Notes on an antibody Fv against an acyl carrier protein

The surface covered by this binder is a patch of helices and the loops between them, with exposed aromatic and aliphatic side chains at its center and polar or charged ones around them. It belongs to an acyl carrier protein from Kitasatospora, a member of a family of small proteins that carry growing acyl chains during biosynthesis. The binder is an antibody Fv, one heavy and one light variable domain. Structures and binding outcomes alike came from computation, not from the bench, so whether any of these designs really binds is unknown.

Target sequence: MSDRTAVATAPQTTEQIRGWLLDRVAHYLGRPSADLAGHLPLSGYGRESVYTFALCADIERVLRVPVHPTVIWNIDTVDGLAAYLGFRSARR
Starting design, heavy then light: VH: EVKLQQSGAELARPGTSVKLSCKASGYDFLEHSIQWIKQRPGQGLEWIGAVHPAVGTTRFSQKFKGKATLTADKSSSTAYMQLSSLSSEDSAVYFCARDSYNFFRPTDSKWDYWGQGTSVTVSA VL: DIVMTQSQKFMSTSIGDRVSITCKASQNILSFLAWYQQKPGQSPKLLIYSATTRDTGVPDRFIGSESGTDFTLTISNMQSEDLADYFCQQNYGSHRAFGAGTKLELK

Predicted starting complex, target first:
Amino acid sequence: MSDRTAVATAPQTTEQIRGWLLDRVAHYLGRPSADLAGHLPLSGYGRESVYTFALCADIERVLRVPVHPTVIWNIDTVDGLAAYLGFRSARR
Amino acid sequence: EVKLQQSGAELARPGTSVKLSCKASGYDFLEHSIQWIKQRPGQGLEWIGAVHPAVGTTRFSQKFKGKATLTADKSSSTAYMQLSSLSSEDSAVYFCARDSYNFFRPTDSKWDYWGQGTSVTVSA
Amino acid sequence: DIVMTQSQKFMSTSIGDRVSITCKASQNILSFLAWYQQKPGQSPKLLIYSATTRDTGVPDRFIGSESGTDFTLTISNMQSEDLADYFCQQNYGSHRAFGAGTKLELK
């Protein structure tokens, strides 16, 4: 991408990834992001089938990191996923 | 290769705590989660929870929240489960198992290796 | 809360028989189901994962199948070493659950 300064770019830091994940999960659940806490289990909000596969697709599309649903289910918090994805992205 | 070696049998009094260990070898401990499973004599398997050593997060069956605490020690490649406020219903064999899914090099997800089990007996 | 139901607690069988053990999920779990074998005093052994895939070293006589929320482990040509407890396990979502188990016994 040759024009990086004019538009919002994909999240790159763990903090940016965390905020992005909160927004994506809030979107899939149809809830305000203020209702979500990054340290609480995603499974506690219910509707795992609604967000899990969509979130995996968005992570691969936006962060270029393939993620199997098993990762979402095993880590089960936005904070943990952000740390994991920050680590995965840095290893590239 | 891959091996999960569990700590020895425990005899405990009601109301006390025990801490069980599951030492992993033959693979990168940080790249795979460890599951914990309970089996009372003559009964089936109950999932307790899991720990992801690299991220440090844990998951629990609702039944075991407040009963079990799961931790992992990177330097010794050992997962731990502490059982609190023991009662006779906690008398069981406890297994650890590895999820084969590699969080950094995606693979199939299956529980391919199990520890030998640790017997816990809570006496009246 | 996904419940896995193995309705048959015991099954009597003979060497050489075809035996089918069933397991029903309380909701759609796609193919996120495993089968385990357990003999007395031993740890469970993985047989089938992803509903139909045999783990390495598992004999061809162990066959996993699925239809909707119904899952079946079939043992063709039952052998004496197949006498054991069999558990299904769902691994859909963040939680795990086992069926109550089915014990195969000789007639």

Residues are numbered sequentially along each chain, not by an antibody scheme. In the starting model, target W73 sat against light F32, Y92 and S94, while light S94 also hydrogen-bonded to target S43 and E48. Heavy R59 hydrogen-bonded to target N74, and heavy Y101, F103 and F104 spread over target residues from H68 to R91. Each step below tested one or two mutations on the reference, meaning the most favorable design so far by prediction. A mutation was carried forward only if it beat the reference.

Step 1. The mutation was heavy A54->L, in CDR-H2. The alanine had no steady contact with the target. Computed binding went up, and L54 entered the reference. The leucine now lay against target F87, heavy H52 met target I75, and heavy T57 hydrogen-bonded to the backbone of I75, although heavy F104 let go of target Y84. A likely reason is that a larger hydrophobic side chain could cover an aromatic ring that alanine was too short to reach.

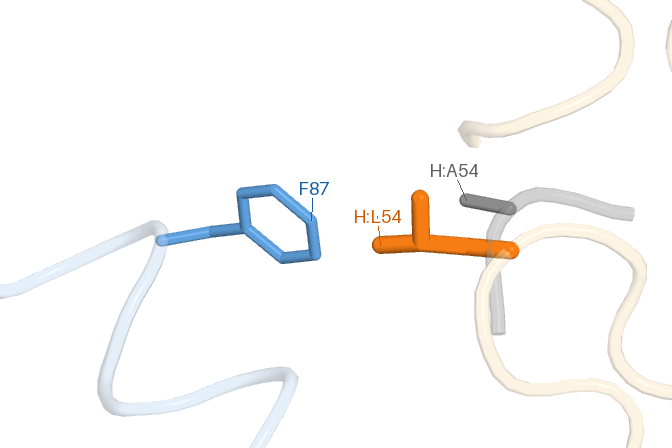
Close-up of heavy A54->L beside target F87, with the old side chain in gray, the new one in orange and the target in blue. In every panel, a dashed line is a polar contact in that particular model; the text goes by what most predictions agree on, which may be fewer bonds.

Step 2. Two mutations came together, heavy Q35->E / light G93->F. Heavy Q35, in CDR-H1, only grazed target N74, and light G93, in CDR-L3, only grazed target E48 and W73. The modelled interaction got weaker, and the reference stayed as it was. F93 did settle on E48 and W73, but E35 found no steady partner. Heavy S33 lost its hydrogen bond to N74, and the backbone of light S94 lost its bond to E48. Those polar losses may have outweighed the added ring, though the pair cannot be split.

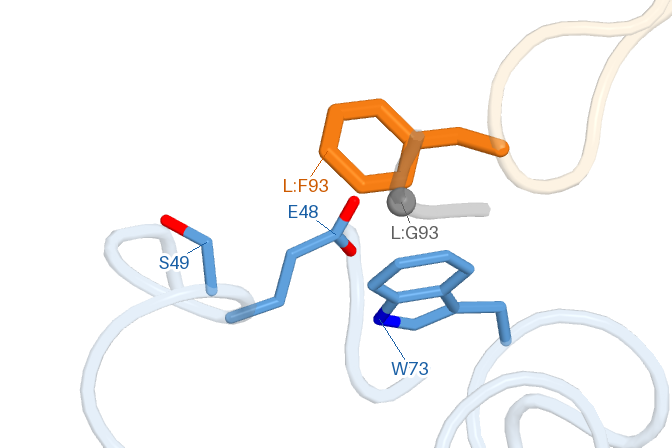
Close-up of light G93->F near target E48, S49 and W73.

Step 3. Next came heavy T57->W / heavy S109->T. The side chain of T57 hydrogen-bonded to the backbone of target I75 and touched I75 and T77; S109, in CDR-H3, rested on target T70. The pair was predicted to be severely damaging and was dropped. The model could not place this variant reliably, so there are no new contacts to compare. Tryptophan is far bulkier than threonine and may not have fitted, but the share of each mutation is unknown.

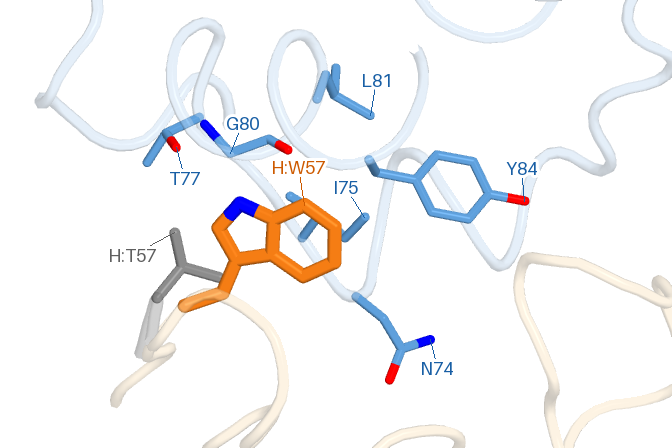
Close-up of heavy T57->W, laid onto the earlier design's pose, with target N74, I75, T77, G80, L81 and Y84.

Step 4. The mutations were heavy R59->D / heavy F104->L. R59 hydrogen-bonded to the backbone of target W73 and lay along W73, N74 and D76, while F104 covered target F87 and R88. There was a large predicted loss, and the reference did not change. Again no trustworthy placement emerged. One plausible factor is charge, since D59 would bring a second negative group toward target D76, but the change at F104 could equally have mattered.

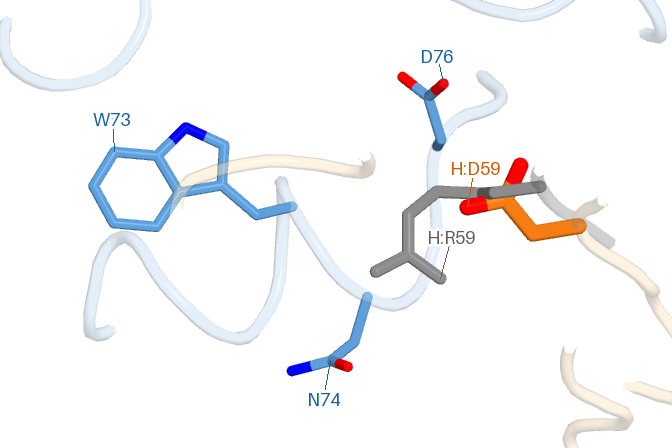
Close-up of heavy R59->D near target W73, N74 and D76.

Step 5. Here the mutations were heavy T57->L / heavy F104->A. The old residues had the same roles as before, T57 bonding to the backbone of target I75 and F104 covering target F87 and R88. Computed binding went down sharply, and the reference was kept. The binding mode was once more unresolved. Leucine cannot make a side-chain hydrogen bond and alanine gives up a whole ring, so either change, or both, may have contributed.

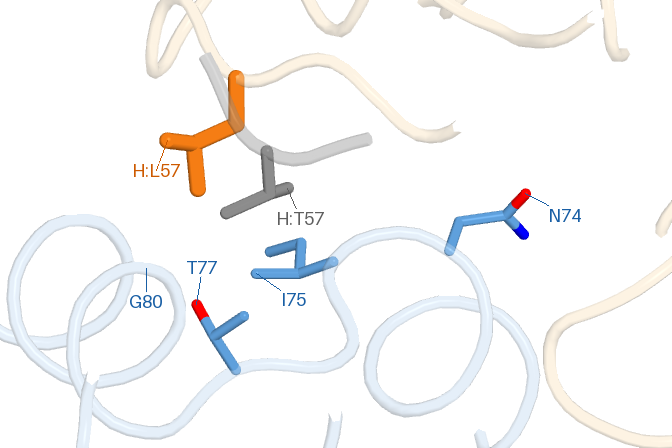
Close-up of heavy T57->L near target N74, I75, T77 and G80.

Step 6. Heavy D99->E / light Y92->F were tried together. D99, in CDR-H3, just brushed target N74, and Y92, in CDR-L3, lay on target W73. The pair was predicted to be strongly advantageous, and both mutations joined the reference. E99 hydrogen-bonded to N74 and touched target T70, while F92 covered S49 as well as W73. Heavy E31 gained a hydrogen bond to target Y84 and a salt bridge with R88, and heavy D28 paired with R91; heavy F103 left V71, N74 and I75. The longer acidic side chain at 99 probably helped it reach N74, but the gain belongs to the pair.

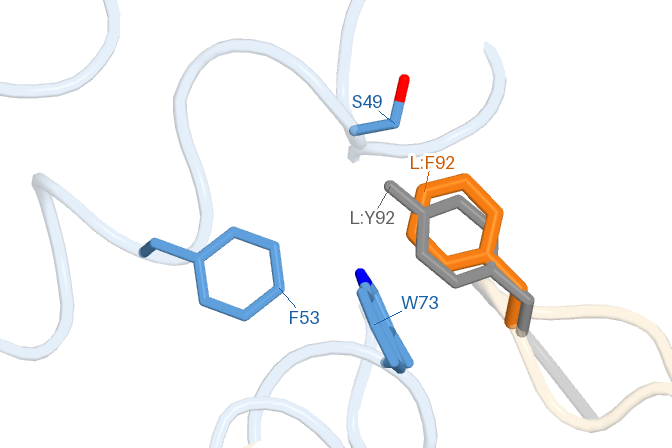
Close-up of light Y92->F near target S49, F53 and W73.

Step 7. The mutations were heavy H52->Q / heavy Y101->D. H52 touched target I75 and Y84, and Y101 covered target H68, T70 and V71. The modelled interaction became much weaker, so neither was kept. Q52 held on to I75 but not Y84. D101 kept V71 and gained a hydrogen bond to N74, yet gave up H68 and T70. Replacing two aromatic side chains with smaller polar ones probably cost hydrophobic cover, though which loss mattered more was not tested.

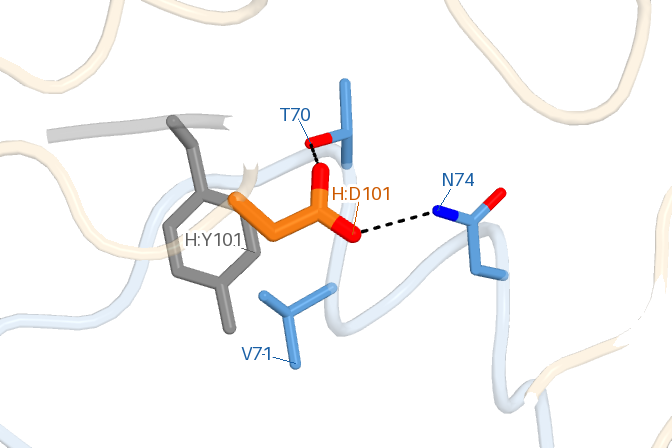
Close-up of heavy Y101->D near target T70, V71 and N74, with the old binder laid onto the new pose.

Step 8. This step paired heavy E99->L / light S94->K. E99 touched target T70 and hydrogen-bonded to N74; the backbone of S94 hydrogen-bonded to target E48. The result was a large predicted loss, and the reference stood. L99 still met T70 but had no bond to N74, as expected of a side chain with no polar group. K94 moved onto target S43 and its backbone bond to E48 disappeared. Heavy E31 also lost both Y84 and R88. The two mutations remain entangled.

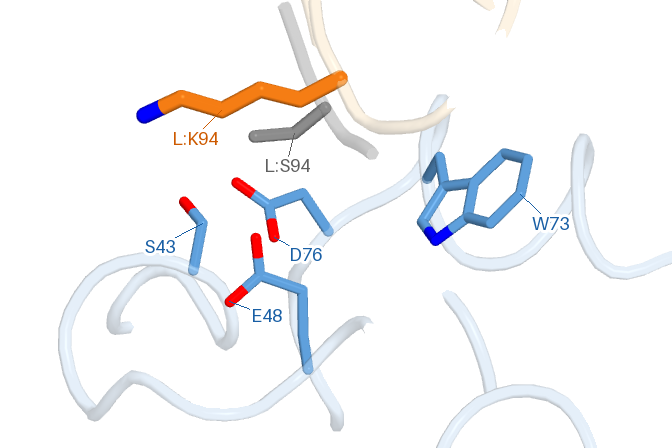
Close-up of light S94->K near target S43, E48, W73 and D76.

Step 9. A single mutation, heavy R105->S, followed in CDR-H3. R105 reached target H68 through a backbone hydrogen bond. The change was predicted to be tolerated, with binding about level, and the reference kept its arginine. S105 made the same backbone bond. Since that contact does not use the side chain, it is reasonable that the side chain could change at little cost.

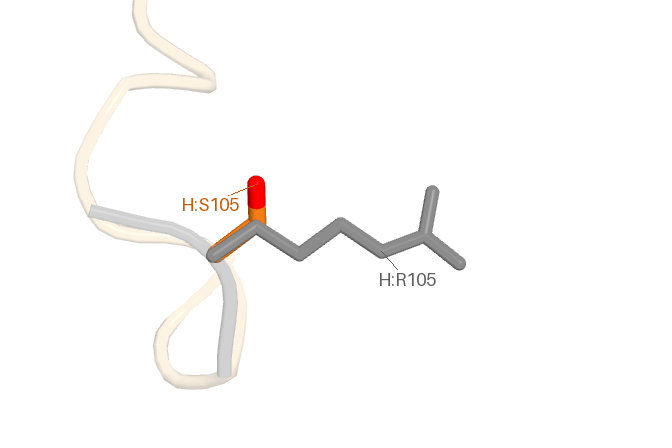
Close-up of heavy R105->S, with no target residue close enough to be drawn.

Step 10. The mutation was heavy L54->F, at the position changed in step 1. L54 lay against target Y84 and F87. Computed binding stayed about the same, and leucine remained in the reference. F54 covered Y84 and F87 and added A83; heavy E31 gained a salt bridge with R91, while heavy F103 lost H68. Both side chains are hydrophobic and large enough to cover this patch, which may explain the near tie.

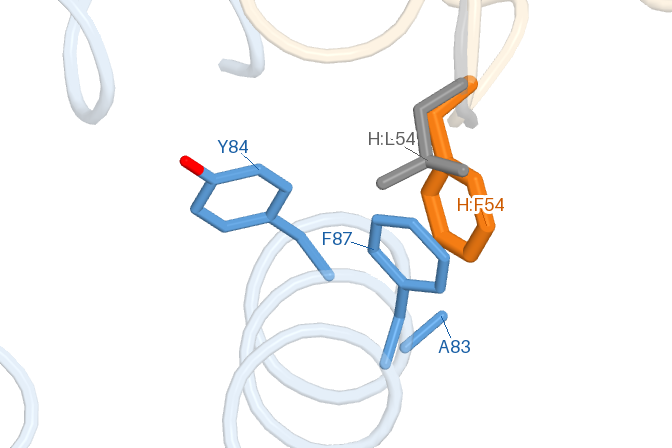
Close-up of heavy L54->F near target A83, Y84 and F87.

Step 11. Heavy R59->I was tested alone. In the current reference, R59 touched target D76. The mutation was predicted to be neutral, and arginine was retained. I59 lay against both N74 and D76. Around it, heavy Q35 gained a hydrogen bond to N74 and heavy E31 a salt bridge with R91, while E31 lost its bond to Y84. A positive charge therefore seems dispensable here, perhaps because isoleucine can still fill the space.

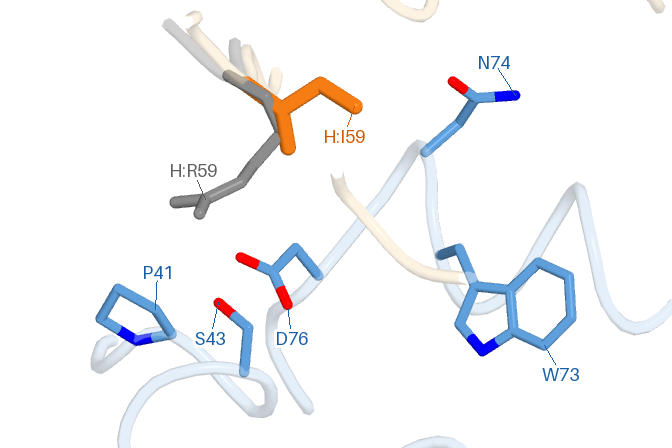
Close-up of heavy R59->I near target P41, S43, W73, N74 and D76.

Step 12. The mutation was heavy S109->N. S109 hydrogen-bonded to target T70 and rested against it. No clear change in binding was predicted, and the serine stayed. N109 kept both contacts with T70, although heavy F103 lost H68. Asparagine is also polar, so it could plausibly replace serine in this role.

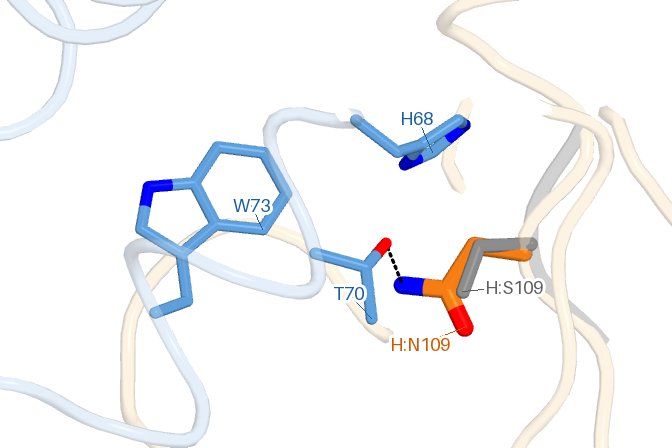
Close-up of heavy S109->N near target H68, T70 and W73.

Step 13. Heavy S33->L, in CDR-H1, was also tested singly. S33 hydrogen-bonded to target N74 and lay against it. The mutation was predicted to be damaging, and it was not adopted. L33 still touched N74 but without the hydrogen bond, which a leucine side chain cannot form. Heavy E31 lost Y84 and R88, and heavy T57 lost its bond to the backbone of I75. The missing polar contact at N74 is the simplest explanation.

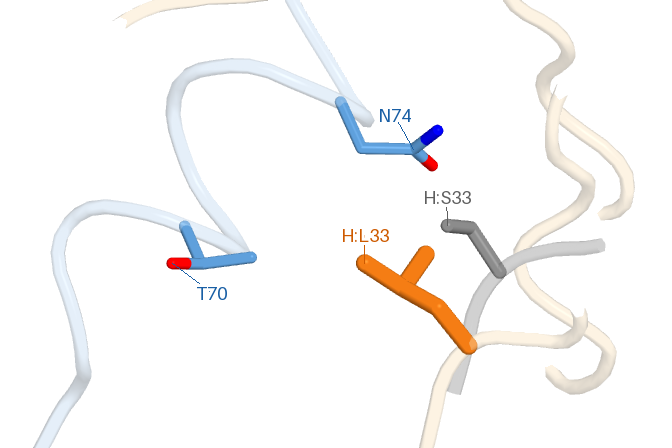
Close-up of heavy S33->L near target T70 and N74.

Step 14. Two light-chain mutations came next, light F32->Y / light G93->L. F32, in CDR-L1, covered target F53 and W73, while G93 only skimmed E48 and W73. There was a clear predicted gain, and both entered the reference. Y32 kept the same two partners. L93 now lay against E48, S49 and W73, and the backbone of heavy N102 bonded to H68, while heavy Y101 let go of T70. The new hydrophobic cover from L93 is a likely contributor, but F32->Y was never tested apart from it.

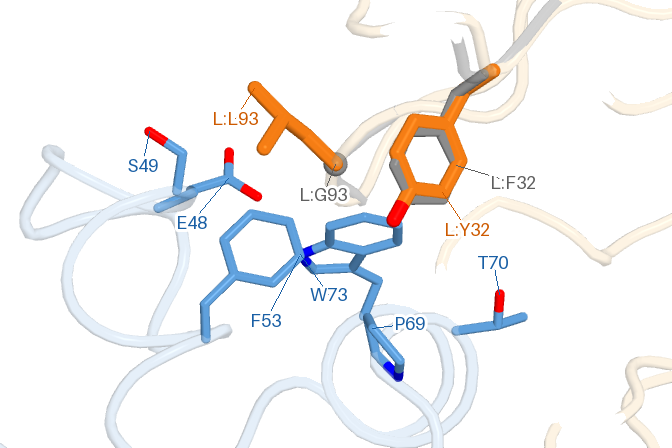
Close-up of light F32->Y / light G93->L near target E48, S49, F53, P69, T70 and W73.

Step 15. The mutation was light L93->Y. L93 touched target E48, S49 and W73. Computed binding fell heavily, and leucine stayed. Y93 kept only S49. Light R96 gained a hydrogen bond to N74, but heavy E31 lost both Y84 and R88, and heavy S33 moved off N74. The larger tyrosine ring probably did not fit where leucine had.

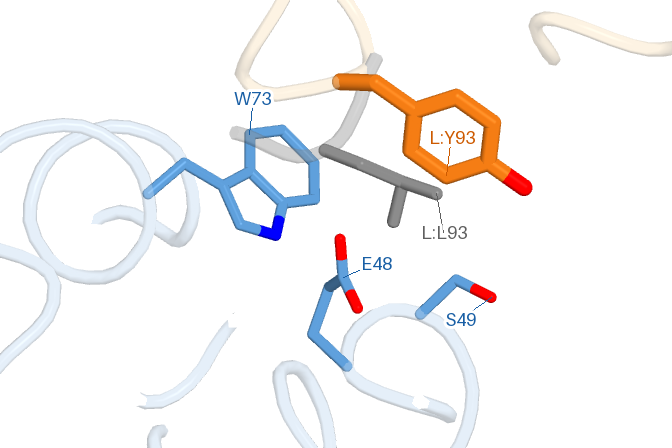
Close-up of light L93->Y near target E48, S49 and W73.

Step 16. Light S94->Y was tried alone. S94 hydrogen-bonded to target E48 through both backbone and side chain. The modelled interaction weakened, and serine was kept. Y94 touched more of the target, namely L42, S43, E48, W73 and D76, yet both bonds to E48 were gone, as were those of heavy E31 to Y84 and R88. Wider contact evidently did not make up for these losses, perhaps because the small polar residue suited E48 better than a bulky ring.

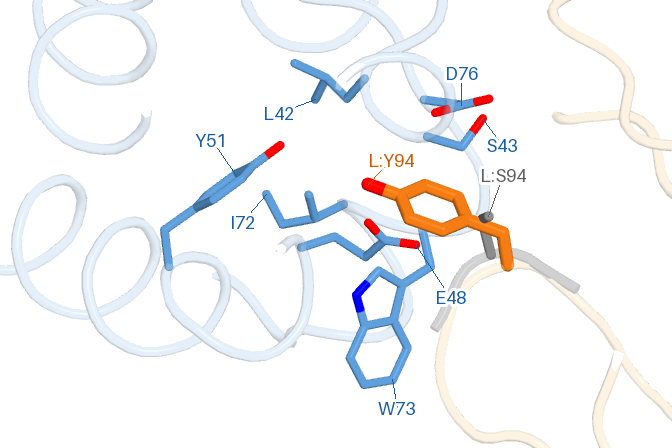
Close-up of light S94->Y near target L42, S43, E48, Y51, I72, W73 and D76.

Step 17. The mutations were heavy T57->Y / light L93->Y. The side chain of T57 hydrogen-bonded to the backbone of target I75, and L93 covered E48, S49 and W73. The pair was predicted to be severely damaging, and the reference held. No reliable pose was obtained. L93->Y had already done badly alone in step 15, which may be enough to account for this result, so it says little about tyrosine at 57.

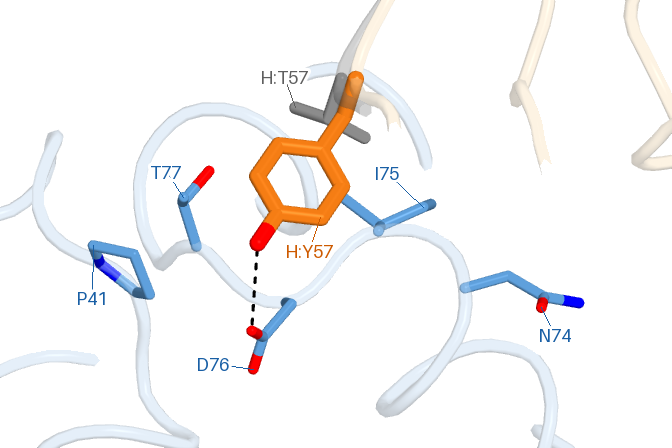
Close-up of heavy T57->Y near target P41, N74, I75, D76 and T77.

Step 18. The mutations were heavy E99->S / light L93->I. E99 touched target T70 and hydrogen-bonded to N74, and L93 lay on E48, S49 and W73. A large predicted loss followed, and neither was adopted. The model gave no dependable placement. Serine is much shorter than glutamate and may not reach N74, but the part played by isoleucine cannot be separated.

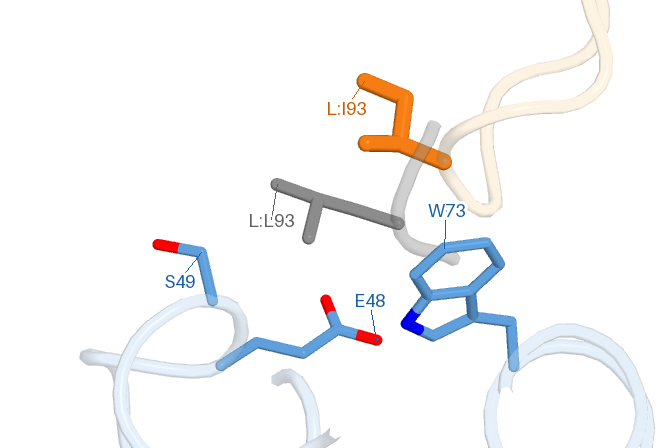
Close-up of light L93->I near target E48, S49 and W73.

The overall best design was therefore the reference from step 14. It carries heavy A54->L and D99->E with light F32->Y, Y92->F and G93->L, and its computed binding is far stronger than that of the start.

Best design, heavy then light: VH: EVKLQQSGAELARPGTSVKLSCKASGYDFLEHSIQWIKQRPGQGLEWIGAVHPLVGTTRFSQKFKGKATLTADKSSSTAYMQLSSLSSEDSAVYFCARESYNFFRPTDSKWDYWGQGTSVTVSA VL: DIVMTQSQKFMSTSIGDRVSITCKASQNILSYLAWYQQKPGQSPKLLIYSATTRDTGVPDRFIGSESGTDFTLTISNMQSEDLADYFCQQNFLSHRAFGAGTKLELK

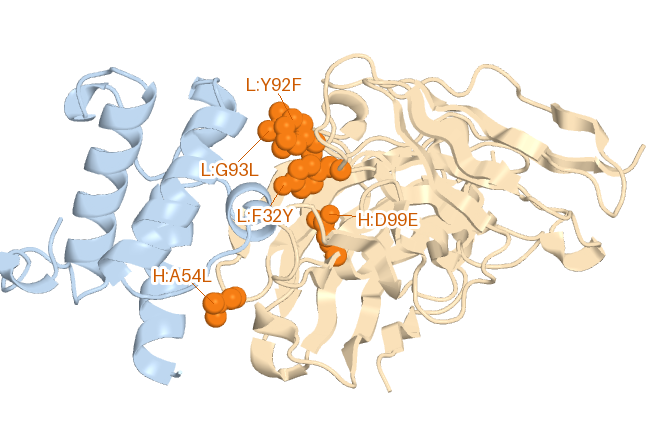
The whole complex, with the target in pale blue, the binder in pale orange and the side chains that differ from the start as orange spheres.

What does this target want from a binder? The predictions favor a hydrophobic side chain at heavy 54, over target Y84 and F87, where leucine and phenylalanine did equally well. Around target W73 and F53 they favor aromatic residues at light 32 and 92, with leucine at light 93; tyrosine at 93 is best avoided, and phenylalanine and isoleucine there did poorly only in pairs.

Target N74 calls for polar partners. Serine at heavy 33 was preferred to leucine, and glutamate at heavy 99 is favored, though every test at 99 included a second mutation. Target E48 favors a small polar residue at light 94, since tyrosine lost ground alone and lysine did so in a pair. At heavy 109, serine or asparagine can serve target T70.

Heavy 57 is best left as threonine, which bonds to the backbone of target I75, although its replacements were only ever tested in pairs. The same doubt covers keeping heavy H52 and Y101. Heavy 59 accepts arginine or isoleucine, while aspartate there is suspect, and heavy 105 is free to vary between arginine and serine. Finally, heavy E31 is worth protecting. It was never mutated, but its contacts with target Y84 and R88 both vanished in several of the weaker variants, so a new side chain should be judged by what it disturbs as well as by what it touches.